Engineer: The target is small ribosomal subunit protein bS20 from Lactobacillaceae: MPVIKSAIERMRTNEEARKKNASQKNEMRSAIKKFEKAEASGADDLDSAYRDAVAAIDHAKSKGLIKANNANRKKSHLANRLAKNDN

The starting antibody Fv, with heavy (HC) and light (LC) chains each numbered sequentially, is: VH: QVQLVQSGAEVKKPGASVKVSCRASGYTLDYAVVSWVRQAPGQGLEWMGWIITGDDRRDYSQKLQGRVTMTTDTSTNTVYMELRTLQSDDTAVYYCARREFSLGSYDDPYEVHVWGQGTTVTVSS VL: DVVMTQSPLSLPVTLGQPASISCRSSQSLVDSDGITWLNWFQQGPGQSPRRLIYKASNRDSGVPDRFSGSGSGTDFTLKISRVEAEDVGVYYCMQTMQSPHTFGGGTKVEIK

Here is the predicted structure of the unmutated complex.
């Protein structure tokens, strides 16, 4: 039954992709959370945490995990938060 | 210690443009927010906007919409503010500013907000 | 826009006496994380401004401990416990809670 075997292979491949995508999205979310934590505490690594969060967002976009509009919105939010600290 | 050194005073006619530079010395600008603030003679402070070095994100005061542009040159560690279509009420001292972290003692790190020396722009007919 | 209202406009003080400057915002300056986005600045005669206080109550490095900031929400105070000659100048509050960032009108502190 080629159709049944092909459907089973597709289900297994989809689950592996789902787990990988979730792990890569968690890396982006962790970088964003690290920036927010540095912002709240006034840590001296705020600028580098901003750079790392932007890089993680761009990485997720390049892998197709988030769309360009979503990536731009996330970066704009981080930029506005960073700017509150520099004025 | 970071110092912000601004370009010199300018005298302009209405309708012209001015481009003020703000150069960081003693430290490389790397994903830093640089803000611009102006002060008309005898008046208070007015926020103009900010730009983030390294990724070109920026926000401008709506009052100046369409007339202000902020840019960076990372190779010279410099931020620029250009104000176009100058009017007499644009006469002011223009300041750039940014936050700096500096290591104090081992267990007493500190934060300071650094301002440039100001650039006087006079718009007169 | 968030309107920042300072009082008084002019504050003559005697050396060694306390001074208190009020700042009120037209909207809350507290964000969803509980951070209060209110700064205080001092500008001496002929000088660039300098930040004294950030996030309502934190002194910038090098700011003497006679300066203190307090308040939350929409009502804020800058206090100088004992005014010294070097404290003359104009004091501004500023909000960075939302764009456009806005300053108060200033309070001129002078020795009488």
């Amino acid at each position: 039954m080629p159709v049944i075997k092909s459907a089973i292979e597709r289900m297994r491949t989809n689950e592996e992709a789902r787990k990988k995508n979730a792990s890569q999205k968690n890396e982006m979310r962790s970088a964003i959370k690290k920036f927010e934590k540095a912002e709240a505490s006034g840590a001296d690594d705020l600028d580098s945490a901003y750079r790392d969060a932007v890089a993680a967002i761009d990485h997720a976009k390049s892998k197709g995990l988030i769309k360009a509009n979503n990536a731009n919105r996330k970066k704009s939010h981080l930029a506005n938060r960073l700017a509150k600290n520099d004025n | 210690q970071v110092q912000l050194v601004q370009s010199g005073a300018e005298v302009k006619k209405p309708g012209a443009s001015v481009k003020v530079s703000c150069r960081a010395s003693g430290y490389t600008l790397d994903y830093a927010v640089v803000s611009w603030v102006r002060q008309a003679p005898g008046q208070g402070l007015e926020w103009m906007g900010w730009i983030i070095t390294g990724d070109d994100r920026r926000d401008y005061s709506q009052k100046l919409q369409g007339r202000v542009t902020m840019t960076t040159d990372t190779s010279t560690n410099t931020v620029y503010m250009e104000l176009r279509t100058l009017q007499s009420d644009d006469t002011a001292v223009y300041y750039c500013a940014r936050r700096e972290f500096s290591l104090g003692s081992y267990d007493d790190p500190y934060e300071v907000h650094v301002w440039g020396q100001g650039t006087t722009v006079t718009v007169s007919s | 826009d968030v309107v920042m209202t300072q009082s008084p406009l002019s504050l003559p003080v005697t050396l060694g006496q306390p001074a208190s400057i009020s700042c009120r915002s037209s909207q809350s300056l507290v964000d969803s994380d509980g951070i209060t986005w209110l700064n205080w600045f001092q500008q001496g005669p002929g000088q660039s401004p300098r930040r004294l206080i950030y996030k309502a109550s934190n002194r910038d490095s090098g700011v003497p401990d006679r300066f203190s900031g307090s308040g939350s929400g929409t009502d804020f105070t800058l206090k100088i416990s004992r005014v010294e000659a070097e404290d003359v100048g104009v004091y501004y509050c500023m909000q960075t809670m939302q764009s456009p960032h806005t300053f108060g009108g200033g309070t001129k502190v002078e020795i009488k």

Analyst: All structures and binding outcomes here are computed predictions, and none has been measured.

Engineer: What happens with HC arginine 99 to isoleucine?

Analyst: It is a predicted loss. In CDR-H3, Arg99 forms salt bridges with target Asp47 and Asp86 and rests against Asn85. The variant cannot be placed reliably, plausibly because isoleucine offers those acids no countercharge.

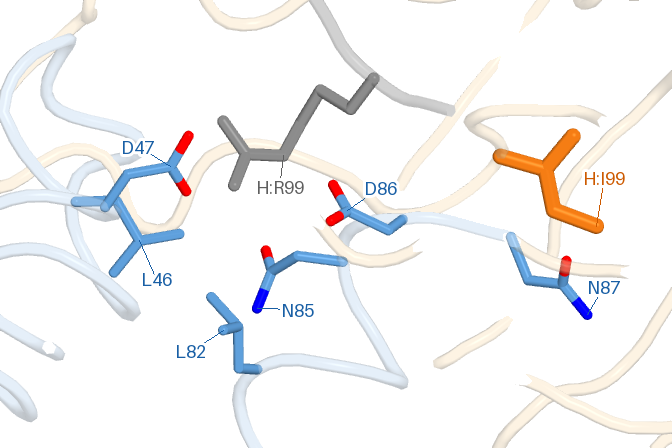
HC arginine 99 to isoleucine, overlaid on the parent's pose near target Asp47 and Asp86, with the old side chain gray, the new one orange and target residues blue. Each close-up shows one of several predicted models, with close polar atoms joined by dashes; some don't hold up in repeat predictions, and the text doesn't count them.

Engineer: And HC tyrosine 31 to aspartate together with HC arginine 57 to valine?

Analyst: Computed binding goes down. Tyr31 in CDR-H1 lies against target Tyr50 and Arg51, while Arg57 in CDR-H2 runs along target Lys75, Ser76 and Ala79. Both replacements are shorter and may cover less surface, but the variant's placement is uncertain and neither can be blamed individually.

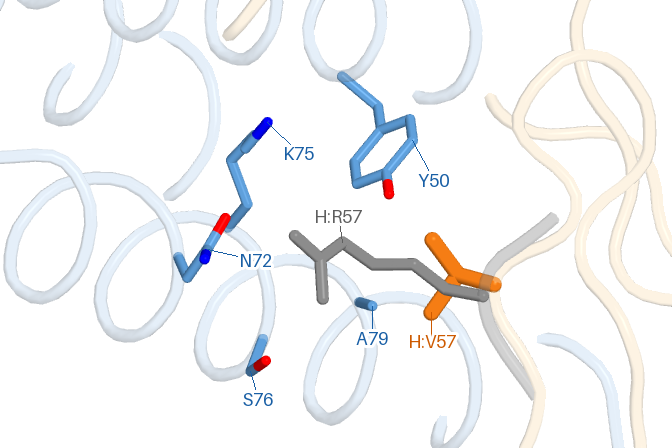
HC arginine 57 to valine, overlaid on the parent's pose beside target Lys75, Ser76 and Ala79.

Engineer: What about HC arginine 57 to methionine alone?

Analyst: That is a predicted gain, and it becomes the parent. Arg57 hydrogen-bonds to target Ser76 but brings its positive charge close to Lys75. Methionine gives up the bond yet still lies along Lys75, Ser76 and Ala79, so it probably keeps the fit while relieving repulsion. LC Arg51 also gains a hydrogen bond to the target's Asn85 backbone.

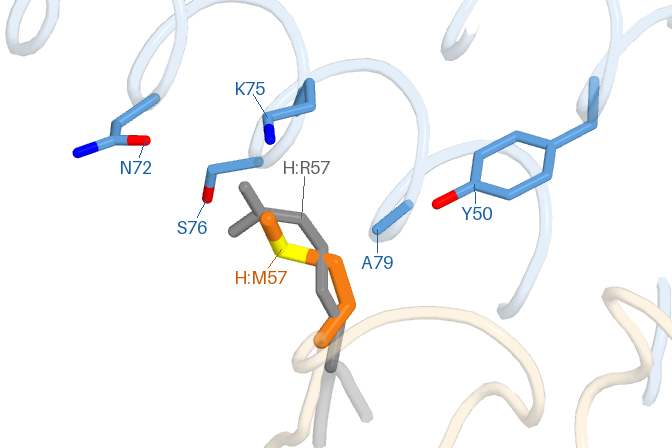
HC arginine 57 to methionine, with target Lys75, Ser76 and Ala79.

Engineer: How does LC histidine 101 to tyrosine fare?

Analyst: It is superior by the score and is carried forward. His101 in CDR-L3 hydrogen-bonds to Asn87, the target's terminal residue. Tyrosine instead bonds to the target's Lys84 backbone and nestles against Lys84 and Asn87, suggesting that the larger ring fills this spot better. LC Thr96 adds a backbone hydrogen bond to Lys84, while LC Arg51 loses its bond to Asn85.

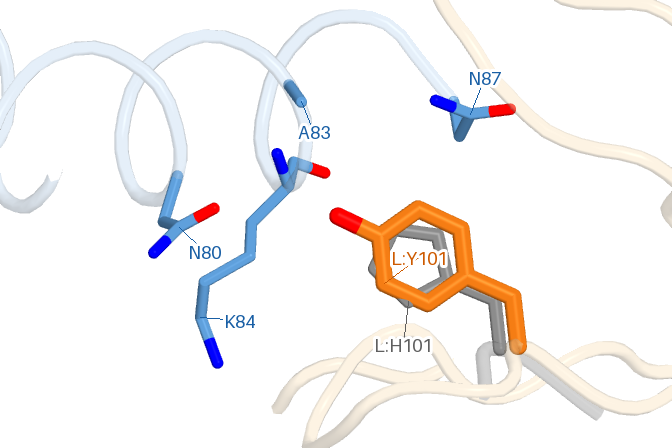
LC histidine 101 to tyrosine, with target Lys84 and Asn87.

Engineer: Suppose we combine HC histidine 113 to methionine with LC tyrosine 101 to isoleucine?

Analyst: The predicted effect is strongly negative. His113 in CDR-H3 hydrogen-bonds to the target's Asp86 backbone, as Tyr101 does to that of Lys84. Neither new side chain can donate such a bond, which may be why no dependable pose emerges. Their separate effects are unknown.

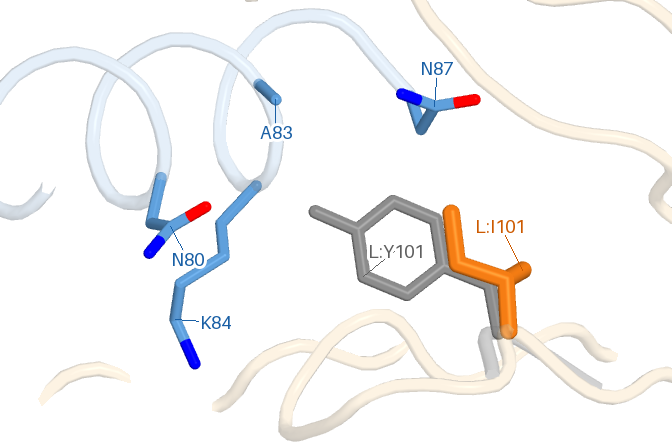
LC tyrosine 101 to isoleucine, overlaid on the parent's pose near target Lys84 and Asn87.

Engineer: What does HC threonine 28 to isoleucine do?

Analyst: Computed binding is essentially unchanged, so the parent stays. Neither residue at this CDR-H1 position touches the target consistently.

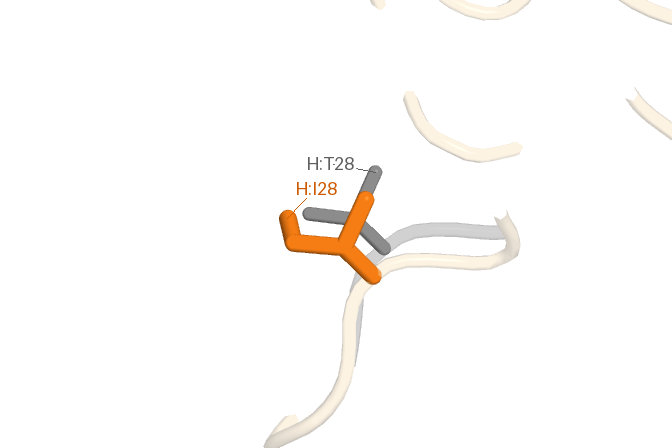
HC threonine 28 to isoleucine, with no target residue close enough to draw.

Engineer: And HC valine 34 to isoleucine?

Analyst: It is predicted to be tolerated, but is not kept. Although its neighbours HC Val33 and Ser35 meet the target, this CDR-H1 position makes no lasting contact with either side chain.

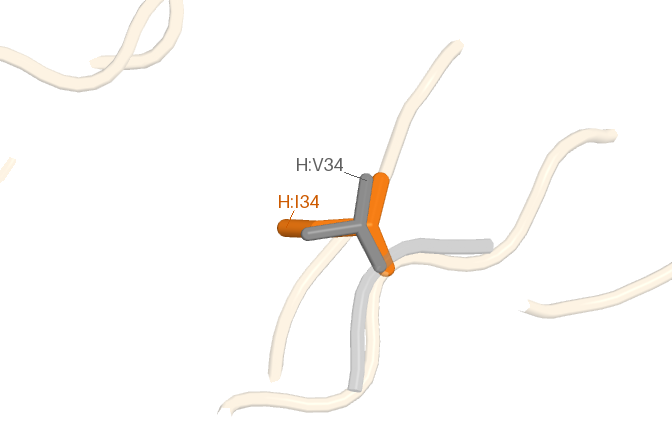
HC valine 34 to isoleucine, with no target residue in range.

Engineer: What comes of HC tyrosine 27 to serine?

Analyst: The predicted effect is neutral, and Tyr27 stays. Neither the ring nor the small serine engages the target steadily from this part of CDR-H1.

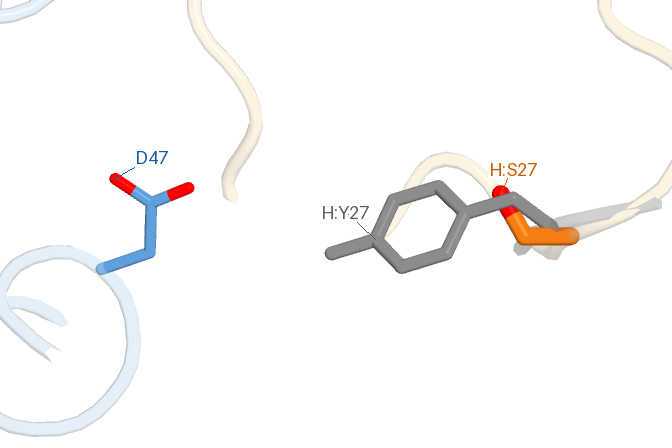
HC tyrosine 27 to serine, with target Asp47.

Engineer: How about HC histidine 113 to tyrosine?

Analyst: It is inferior by the score. Tyrosine keeps the hydrogen bond to the target's Asp86 backbone and leans on Asp86 and Asn87, and LC Arg51 regains its bond to Asn85. However, HC Arg98 loses its salt bridge to target Asp47, and HC Phe101 leaves Asp44 and Asp45. The bigger ring may shift CDR-H3, costing more than it adds.

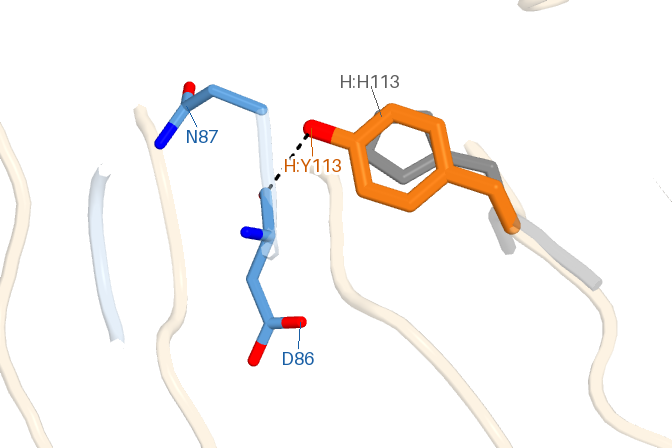
HC histidine 113 to tyrosine, with target Asp86 and Asn87.

Engineer: What follows from LC methionine 94 to leucine?

Analyst: Computed binding holds about level, and the parent stands. Met94 in CDR-L3 sits against target Asn87, whereas leucine only grazes it, so that close fit seems to matter little.

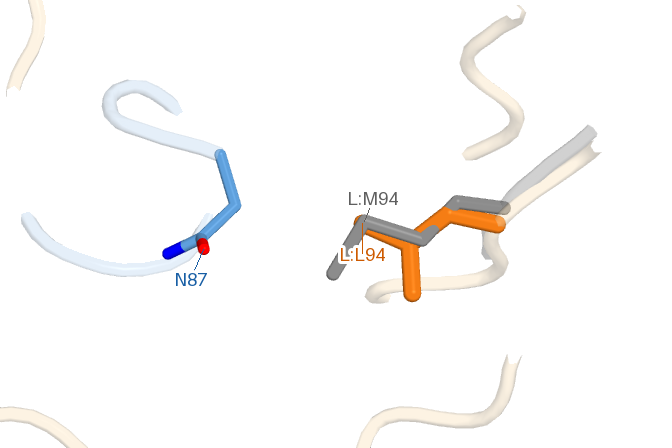
LC methionine 94 to leucine, with target Asn87.

Engineer: And HC tryptophan 50 to methionine with LC aspartate 31 to glutamine?

Analyst: The pair is predicted to be severely damaging. Trp50 in CDR-H2 covers target Ala79, Asn80 and Ala83, and Asp31 in CDR-L1 forms a salt bridge with target Arg81. The variant has no trustworthy pose. Losing the broad ring, the charge or both could be responsible.

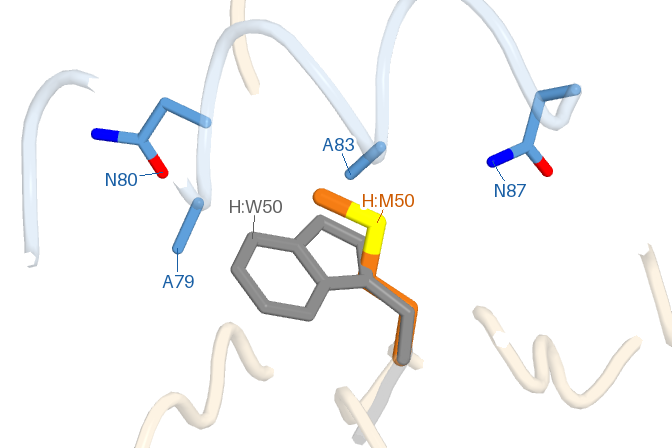
HC tryptophan 50 to methionine, overlaid on the parent's pose beside target Ala79, Asn80 and Ala83.

Engineer: What happens with HC arginine 99 to asparagine?

Analyst: It brings a large predicted loss. The salt bridges to target Asp47 and Asp86 disappear, asparagine finds no stable partner, and the antibody docks differently. With isoleucine also faring poorly, this position appears to need arginine's reach and charge, and polarity alone does not suffice.

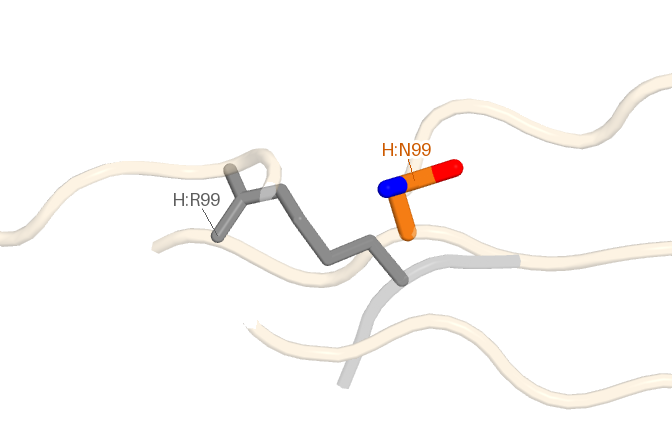
HC arginine 99 to asparagine, with the parent overlaid on the new pose and no target residue in range.

Engineer: What about LC threonine 96 to aspartate?

Analyst: Computed binding goes down sharply. Thr96 in CDR-L3 hydrogen-bonds with target Lys84 and fits against Lys84 and Asn87. The variant adopts another pose, in which aspartate touches target Met1 and bonds to its backbone. A negative charge may be unwelcome in the original site, near the target's terminal carboxylate.

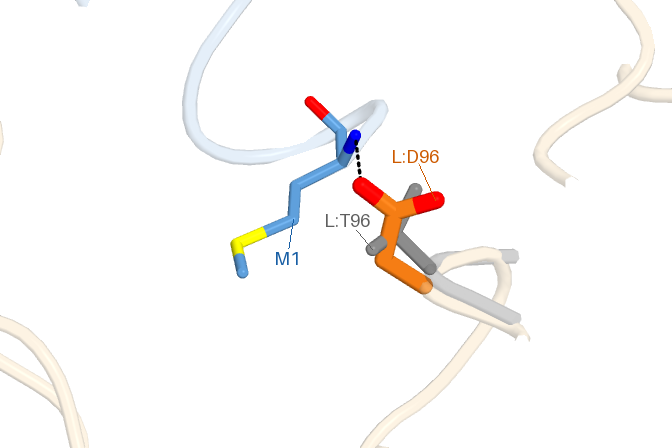
LC threonine 96 to aspartate beside target Met1, with the parent overlaid on the new pose.

Engineer: And HC glutamate 100 to isoleucine together with LC threonine 96 to isoleucine?

Analyst: This is predicted to be advantageous, and both substitutions enter the parent. LC Ile96 stays against target Lys84 and Asn87 and keeps its own backbone hydrogen bond to Lys84, though the bond to Lys84's backbone goes. HC position 100, in CDR-H3, has no persistent contact before or after. HC Arg99 gains a backbone hydrogen bond to target Asp86, while LC Tyr101 lets go of Lys84. Nonpolar packing at LC 96 might help, as might removing an acid from a loop facing target aspartates, but the credit cannot be divided.

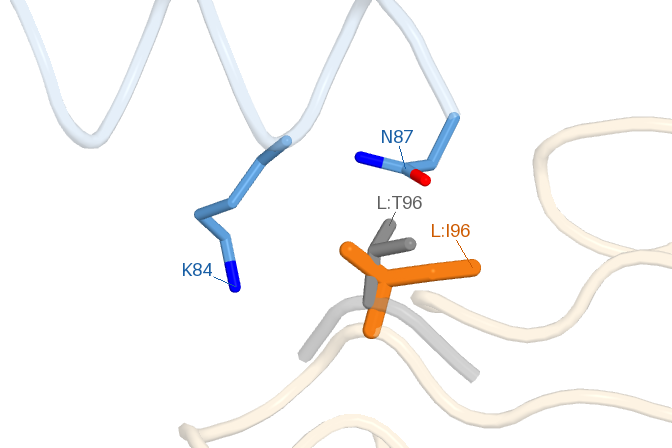
LC threonine 96 to isoleucine, with target Lys84 and Asn87.

Engineer: How does HC tyrosine 110 to glycine compare?

Analyst: It is about equal by the score and is not adopted. Neither residue at this CDR-H3 position holds the target. HC His113 gains a hydrogen bond to the target's Asn87 backbone while HC Phe101 slips off Ala43 and Asp45, changes that may offset each other.

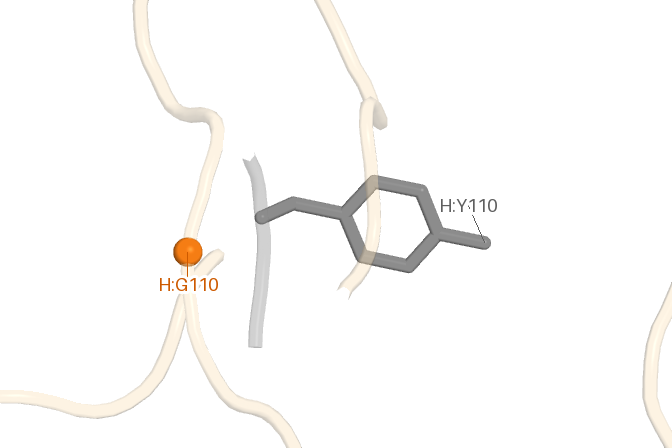
HC tyrosine 110 to glycine, with no target residue nearby.

Engineer: What does HC valine 34 to isoleucine do in the current parent?

Analyst: Again, computed binding hardly moves, and valine stays. The position still has no regular contact with the target.

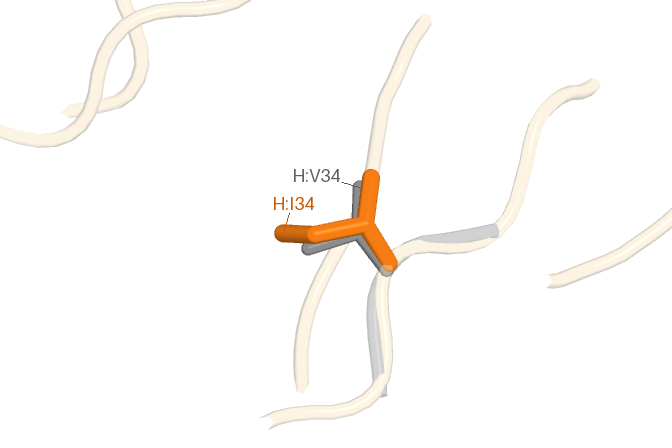
HC valine 34 to isoleucine, with no target residue within drawing distance.

Engineer: And HC tryptophan 50 to leucine?

Analyst: The predicted effect is negative, so tryptophan remains. It spans target Ala79, Asn80 and Ala83, whereas leucine reaches only Ala83. HC Met57 also loses target Lys75 and Ser76, and new contacts from HC Ile52 to Leu82 and HC Arg99 to Leu46 apparently do not compensate. Small alanines leave a flat helical surface that probably suits a broad ring.

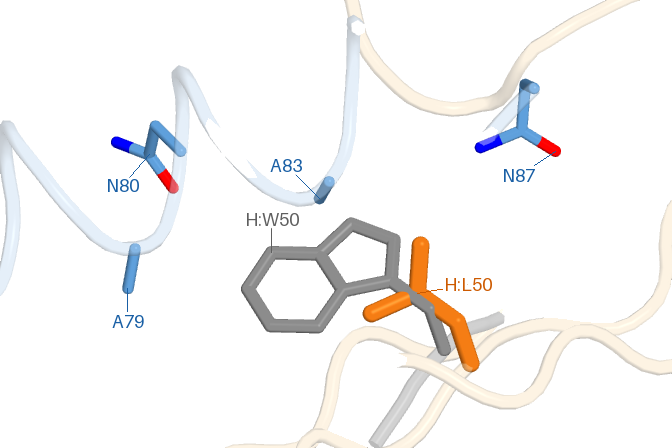
HC tryptophan 50 to leucine, with target Ala79, Asn80 and Ala83.

Engineer: Which design is best overall?

Analyst: The one carrying HC arginine 57 to methionine, HC glutamate 100 to isoleucine, LC threonine 96 to isoleucine and LC histidine 101 to tyrosine. Its predicted binding is far better than the starting design's, with moderate confidence in the modelled interface.

Its sequence is: VH: QVQLVQSGAEVKKPGASVKVSCRASGYTLDYAVVSWVRQAPGQGLEWMGWIITGDDMRDYSQKLQGRVTMTTDTSTNTVYMELRTLQSDDTAVYYCARRIFSLGSYDDPYEVHVWGQGTTVTVSS VL: DVVMTQSPLSLPVTLGQPASISCRSSQSLVDSDGITWLNWFQQGPGQSPRRLIYKASNRDSGVPDRFSGSGSGTDFTLKISRVEAEDVGVYYCMQIMQSPYTFGGGTKVEIK

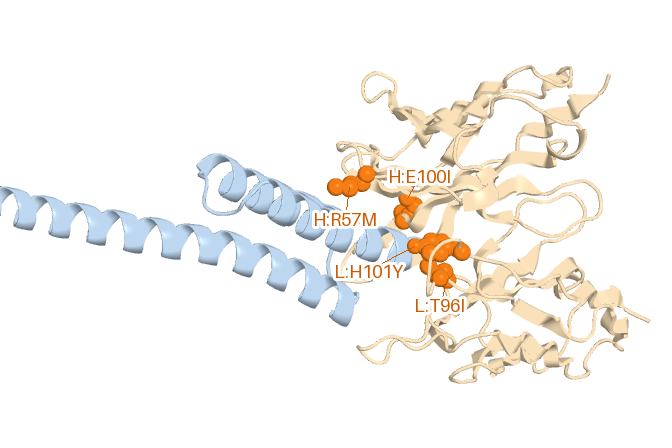
The final complex, with the target pale blue, the antibody pale orange and side chains that differ from the start as orange spheres.

Engineer: So what does this target want from a binder?

Analyst: The predictions favor a long, positive side chain at HC 99 to meet target Asp47 and Asp86, supported by HC Arg98. Along the target's last helix, they favor a broad aromatic at HC 50 over Ala79 and Ala83, and a long, uncharged residue at HC 57 beside Lys75. Around target Lys84, Asp86 and Asn87, they favor tyrosine at LC 101, an uncharged residue at LC 96 and histidine at HC 113. Isoleucine at HC 100 is supported only alongside LC Ile96.

The best model also pairs HC Asp30 with target Arg51, pairs LC Asp31 and Asp33 with Arg81, and sets HC Tyr31 against Tyr50, though no round isolates those contributions. The substitutions tried at HC 27, 28, 34 and 110 and LC 94 make little difference. The predictions argue against neutralizing HC 99, shrinking HC 50, enlarging HC 113 to tyrosine, or placing an acid at LC 96.